A binder to this site on VP5 has to cover a patch of hydrophobic side chains while accommodating the charged and polar groups around it, many of them acidic. The binder here is a nanobody (VHH). No experiment lies behind what follows: the structures and the effects on binding are all computed.

Target sequence: MKLYSVYDKKSMIYGQIMTCQDEIQAKRLFERAVNDDETMLFHYPEDFVLVEICDFDEHTGNITTMPMPKQILEAQACFPIEK

Starting nanobody: DVQLVESGGGLVQAGGSLRLSCAASGFTVDDYFMYWGRQAPGKGREWVSGIEPRDDDAAYASSVKGRFTISRDNAKNTLYLQMNNLKPEDTALYYCVKAELDDNNGLFFKFKRRYWGQGTQVTVSS

A model of the two together, with the target as the first chain:
Amino acid sequence: MKLYSVYDKKSMIYGQIMTCQDEIQAKRLFERAVNDDETMLFHYPEDFVLVEICDFDEHTGNITTMPMPKQILEAQACFPIEK
Amino acid sequence: DVQLVESGGGLVQAGGSLRLSCAASGFTVDDYFMYWGRQAPGKGREWVSGIEPRDDDAAYASSVKGRFTISRDNAKNTLYLQMNNLKPEDTALYYCVKAELDDNNGLFFKFKRRYWGQGTQVTVSS
Repeated sequence: MKLYSVYDKKSMIYGQIMTCQDEIQAKRLFERAVNDDETMLFHYPEDFVLVEICDFDEHTGNITTMPMPKQILEAQACFPIEK
Repeated sequence: DVQLVESGGGLVQAGGSLRLSCAASGFTVDDYFMYWGRQAPGKGREWVSGIEPRDDDAAYASSVKGRFTISRDNAKNTLYLQMNNLKPEDTALYYCVKAELDDNNGLFFKFKRRYWGQGTQVTVSS
């Protein structure tokens, strides 16, 4: 399974880590958050990007990393939901 | 106690300008995420513009970029929205918001708490 986070390009900090089985699930959760006006992502979409941090092998416990987190989806590519 | 009081709304013709003010008390505006939102009749709330703590960089909704300017005056503890080249579709109740994050920013940078003003009405006639 993969670990994901959201990177704040302005403050240069990573948010709370979450686990997802695949990138499709991670994108869905991220897009839903971007459309939630209770998040920074909704209000400042130019500053946030969904990233993949590492791969966790749930059979062996091994963690596989990359030289740097992989950028998956910019918040500004998603639209807020209007009520 | 946290209080946000908006002012500066009114009736203006299309192409005109207004400056909205949000006088804050109970906290320092420079220390928190602050933004302007608006709500037109029969529509949901729309984020308009925001400004991050201790930073002059601002963000704008695409519908207002180039026409509106957010700013703050730390000496007066007040948030401003300069609105130029107003259009009838800008007609709405405008409100300012103080937003708080958790100490660790939480999942998806979700706000822990928000405080709202009562709003100031802006009406743009054709």

Numbering runs sequentially along each chain rather than by an antibody scheme. In the starting model, CDR3 covers the hydrophobic patch and reaches the target's acidic Asp36–Glu38 loop, while CDR1, CDR2 and framework Trp47 gather around target Lys10, His43 and Tyr44. Each variant is made from, and compared with, the incumbent, the best design so far.

Y35R with F108T scores far below the starting design. In CDR1, Tyr35 rests against target His43, and in CDR3, Phe108 sits among target Val6, Met18, Leu29, Phe30, Ala33 and Leu41. The variant cannot be placed reliably. A small polar threonine probably fills that pocket poorly, although the arginine may share the blame.

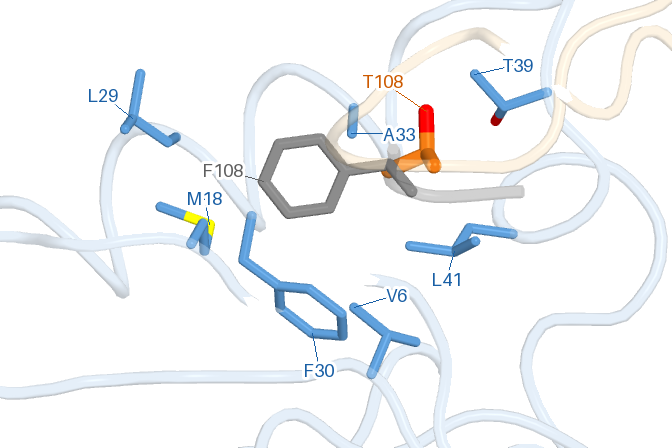
F108T near target Val6, Met18, Leu29 and Phe30, with the old side chain gray, the new one orange and target residues blue. Only one of the repeated predictions is pictured each time, with dashes for its possible hydrogen bonds; the text follows the consensus of the predictions, so the two can differ.

The CDR3 pair L107Y and F109Y lowers predicted affinity. The incumbent's Leu107 lies on target Met18, and its Phe109 nestles against target residues including Val6, Met40, Leu41 and Phe48. No dependable pose emerges, so the cost of burying a hydroxyl at 109 is only one possible explanation.

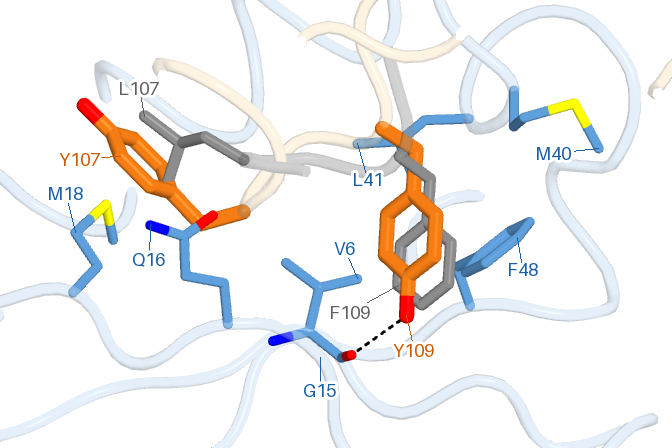
F109Y and L107Y with target Val6, Gln16, Met18, Met40 and Phe48.

D55P with R114T is strongly favored by the calculation and becomes the incumbent. Both edits remove salt bridges: CDR2 Asp55 to target Lys10, and CDR3 Arg114 to target Asp37 and Glu38. Meanwhile binder Glu52 gains contact with target Met40, and a backbone hydrogen bond to target Tyr44 appears at binder Asp57 as Ile51 loses its own. Proline may set CDR2 in a better shape, but neither edit is tested alone.

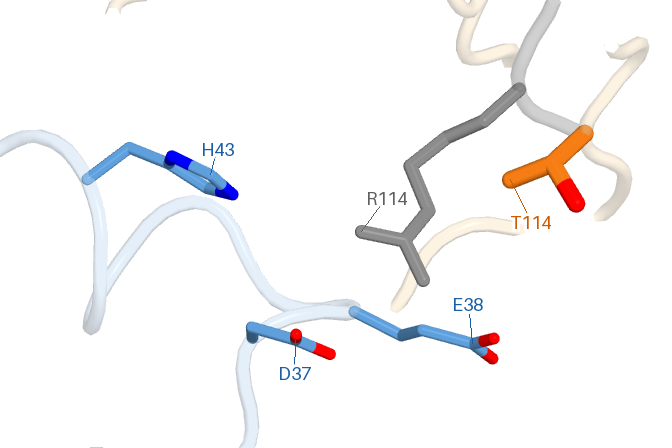
R114T with target Asp37, Glu38 and His43.

With D57M and A59T in CDR2, predicted binding is reduced. Both positions still touch target Tyr44, but methionine cannot keep the salt bridge from Asp57 to target Lys10. That loss may outweigh any relief from removing a negative charge near target Asp47.

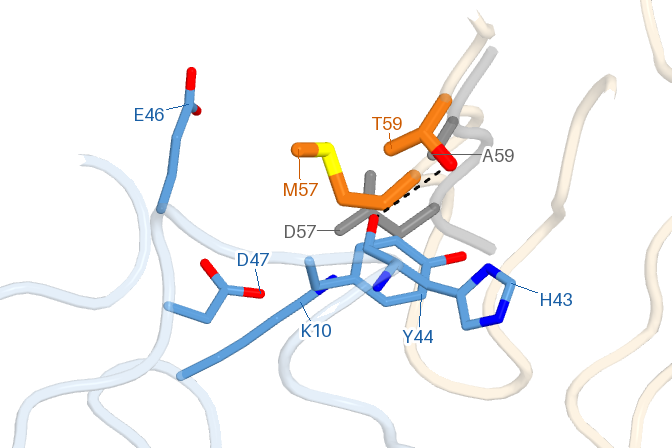
D57M and A59T with target Lys10, Tyr44 and Asp47.

F108M with F111Y is disfavored by the calculation. In CDR3, Met108 stays in the pocket but no longer reaches target Val6, while Tyr111 keeps the old contacts and adds a hydrogen bond to target His43. A flexible chain may fill the pocket less well than a ring, though the edits cannot be separated.

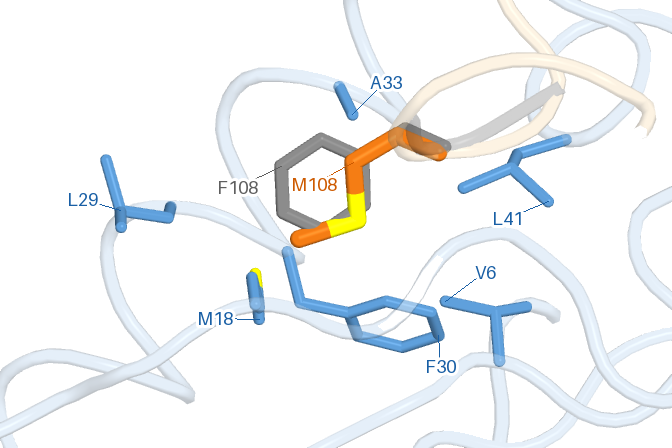
F108M among target Val6, Met18, Leu29, Phe30 and Leu41.

G106S plus L107P scores below the incumbent. CDR3 position 106 remains marginal to the interface. Pro107 lies against target Gln16 and Met18 but loses leucine's backbone hydrogen bond to Gln16, consistent with proline having no amide hydrogen. A new backbone bond from binder Asn105 to that glutamine apparently does not compensate.

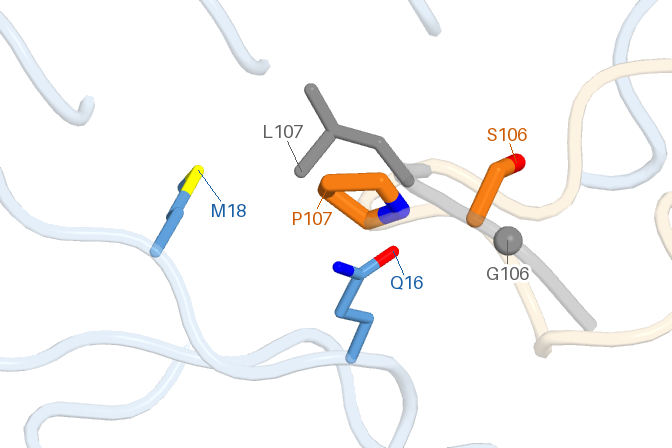
L107P and G106S with target Gln16 and Met18.

For F33W with G106L, predicted affinity is much lower. CDR1 Phe33 fits against target Met40, His43 and Tyr44, and binder Gly106 skims target Gly15 and Gln16. Either larger side chain could crowd the interface, but the variant's pose is too uncertain to tell.

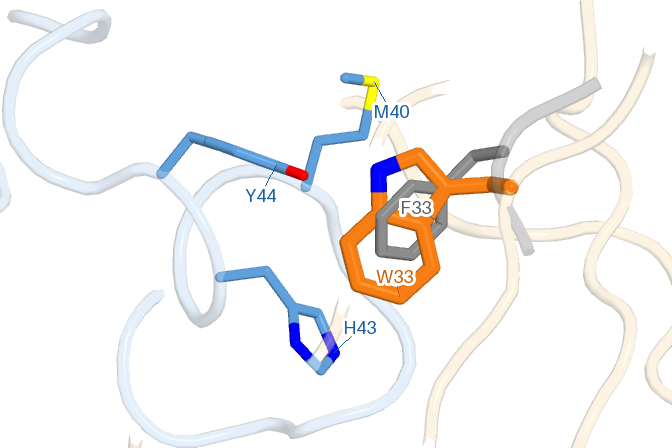
F33W with target Met40, His43 and Tyr44.

The CDR2 edits E52N and P55Q are together predicted to be deleterious. Asn52 holds on to target Tyr44 but gives up the salt bridge to Lys10 and the contact with Met40, and Gln55 finds no lasting partner. The lost charge, the lost rigidity of proline, or both could be responsible.

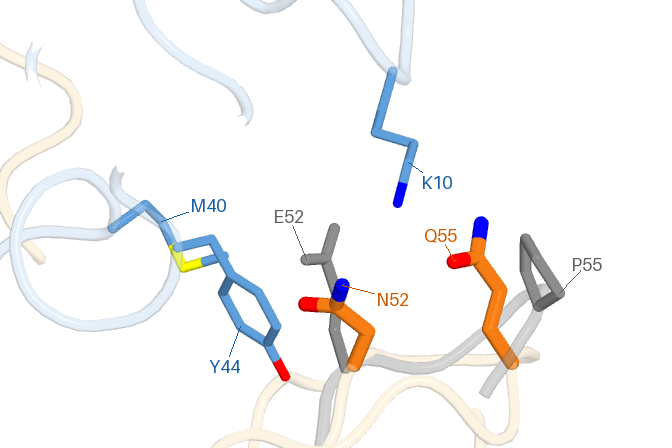
E52N and P55Q with target Lys10, Met40 and Tyr44.

A58T with N104G scores far below the incumbent. CDR2 Ala58 only grazes target Tyr44, CDR3 Asn104 only grazes target Gln16, and neither replacement makes a persistent contact. The contacts do not explain so large a drop.

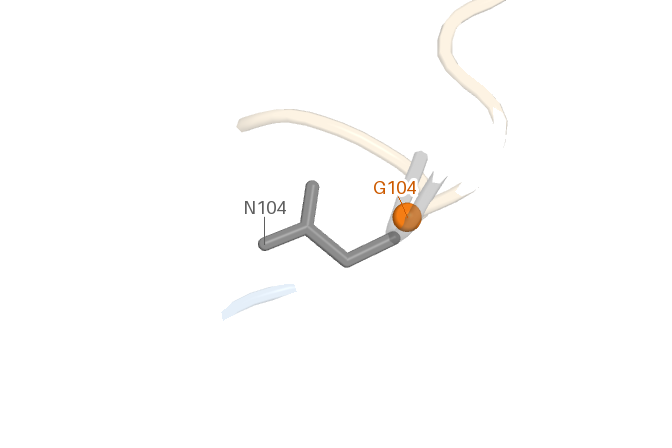
N104G, with no target residue near enough to draw.

G50D and L107F reduce predicted binding. In CDR2, Asp50 forms hydrogen bonds to target His43 and Tyr44, while binder Tyr35 loses its packing on His43. Phe107 covers target Gln16 and Met18 without the earlier backbone hydrogen bond. Stripping water from the new carboxylate may cost more than its bonds return.

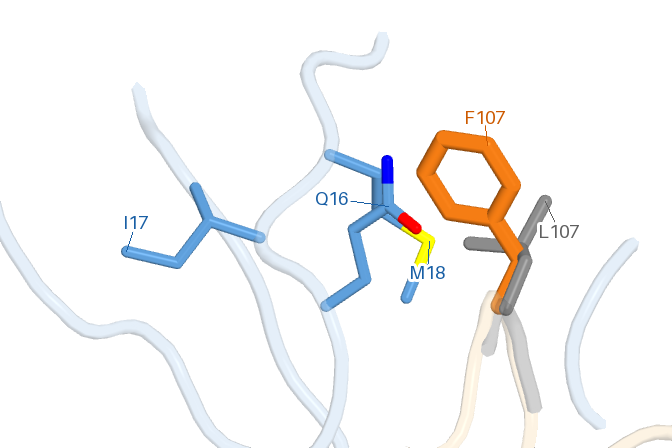
L107F with target Gln16, Ile17 and Met18.

D57H with F109M is strongly disfavored by the calculation. Binder His57 lacks the salt bridge to target Lys10. Met109 keeps its backbone bond to target Met40 but falls short of Asp8 and Gly15. Weakening a charge pair and a hydrophobic anchor at once plausibly accounts for the size of the loss.

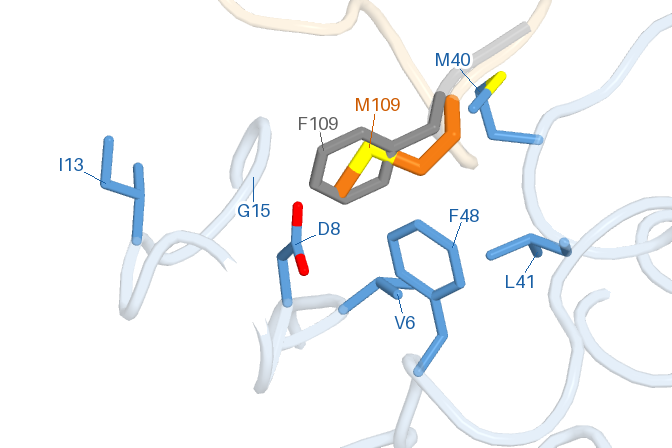
F109M with target Val6, Asp8, Gly15, Met40 and Phe48.

D57S and L107P give lower predicted affinity. Ser57 keeps just its backbone hydrogen bond to target Tyr44, with no bridge to Lys10. Pro107 touches target Gln16 but loses both the hydrogen bond to it and the contact with Met18. Either set of losses could matter.

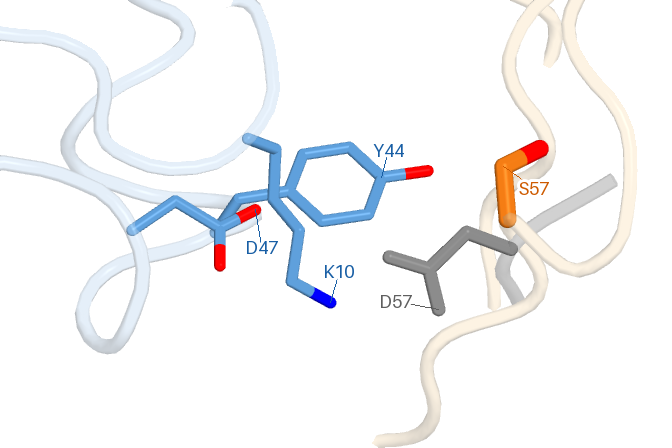
D57S with target Lys10, Tyr44 and Asp47.

I51L with L101M improves predicted binding, and both edits are carried forward. CDR2 position 51 still only brushes target Tyr44, and CDR3 position 101 still leans on target Met40. Methionine may adapt better to that surface, but the unchanged contacts do not reveal the source of the gain.

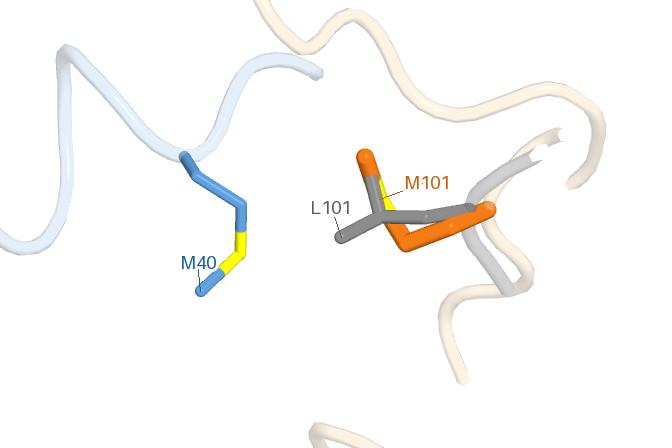
L101M with target Met40.

Y35L, on its own, scores above the incumbent and replaces it. The smaller CDR1 side chain hardly reaches target His43, which also loses its hydrogen bond from binder Trp47 and its packing with Phe111. Since contacts are only lost, relief of crowding around the histidine is a possible, unconfirmed reason.

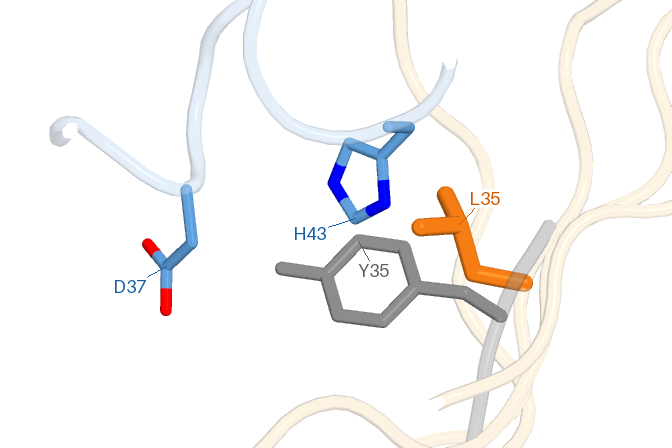
Y35L with target Asp37 and His43.

The single edit F109I is predicted to be strongly deleterious. The backbone bond to target Met40 survives, but isoleucine loses touch with target Val6, Asp8 and Gly15. Binder Phe108 also parts from Val6, and Phe111 from Met40. Hydrophobicity alone seems insufficient here: the ring's reach and flat shape probably help seat its neighbors too.

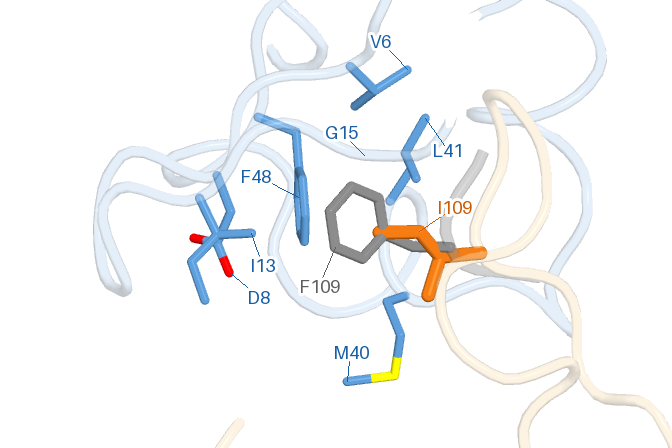
F109I with target Val6, Asp8, Gly15, Met40 and Leu41.

Predicted binding with L51Q and G106T is reduced. These positions remain at the fringe, near target Tyr44 and Gln16 respectively, while binder Phe109 loses contact with target Asp8. A small shift of CDR3 is possible, but the contacts offer no clear cause.

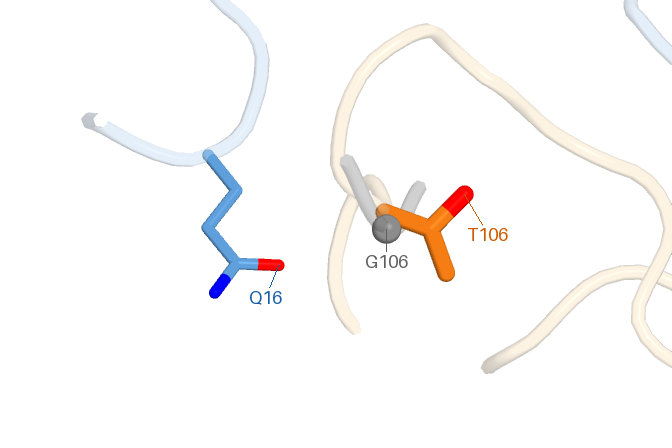
G106T with target Gln16.

D57N with N105I scores below the incumbent. Asn57 preserves aspartate's shape and its contacts with target Tyr44, but not the bridge to Lys10. CDR3 Ile105 gains packing on target Ile13, while binder Met101 leaves target Met40. The result again suggests that charge matters at 57, although no variant changes that position alone.

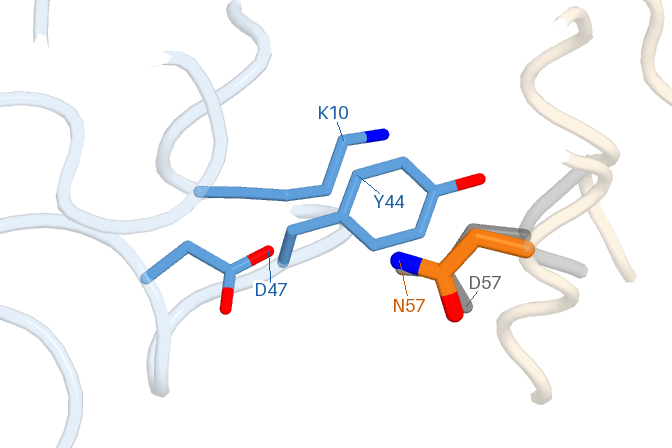
D57N with target Lys10, Tyr44 and Asp47.

E52V with F109I has far lower predicted affinity. Val52 retains the contacts with target Met40 and Tyr44 but cannot pair with Lys10, and Ile109 again misses target Val6, Asp8 and Gly15. F109I alone already causes a large drop, so the share due to valine is unclear.

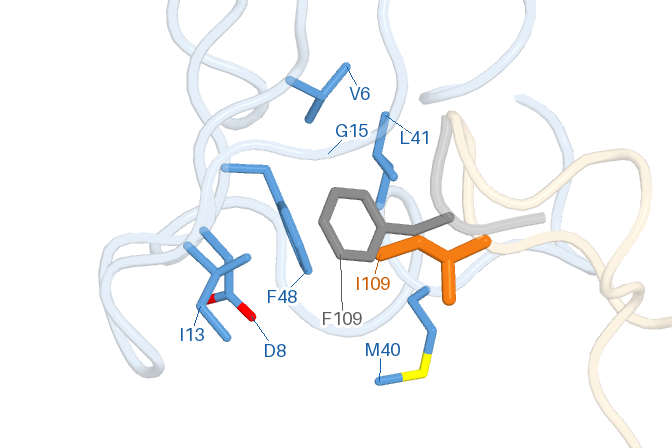
F109I among target Val6, Gly15, Met40, Leu41 and Phe48.

The best design overall carries Y35L, I51L, D55P, L101M and R114T. It scores far above the start, and its interface is predicted with confidence.

Final nanobody: DVQLVESGGGLVQAGGSLRLSCAASGFTVDDYFMLWGRQAPGKGREWVSGLEPRPDDAAYASSVKGRFTISRDNAKNTLYLQMNNLKPEDTALYYCVKAEMDDNNGLFFKFKRTYWGQGTQVTVSS

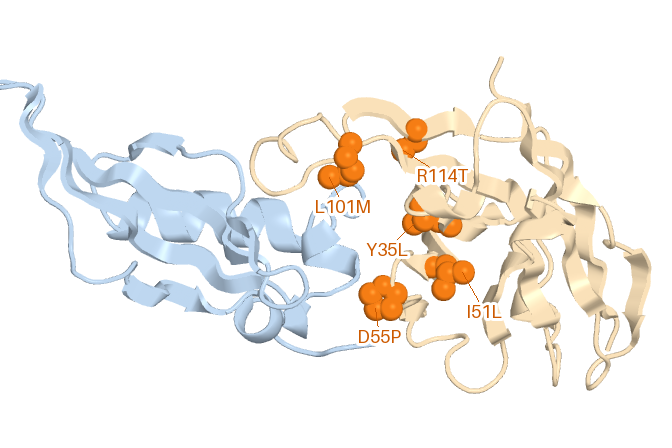
The final complex, with the target pale blue, the binder pale orange and side chains that differ from the start as orange spheres.

The predictions favor a binder built around CDR3 phenylalanines: Phe108 in the pocket lined by target Met18, Leu29 and Phe30, and Phe109 against target Val6, Leu41 and Phe48. The evidence is most direct at 109. The backbones of binder Phe109 and Phe111 pair with target Met40 and Glu38, and binder Leu107 and Met101 add nonpolar contact with target Met18 and Met40. In CDR2, acidic side chains at 52 and 57 are preferred opposite target Lys10, despite the target's nearby Asp47. Binder Phe33 and Trp47 cover the region of target His43, where leucine at 35 is favored over tyrosine. Pro55 with Thr114, and Leu51 with Met101, are supported only as pairs.

The calculations argue against replacing either central phenylalanine, neutralizing 52 or 57, enlarging Gly106, or putting proline or an aromatic ring at 107, though most of this evidence comes from paired edits. Extra hydrogen bonds and salt bridges do not by themselves ensure higher predicted affinity at this site.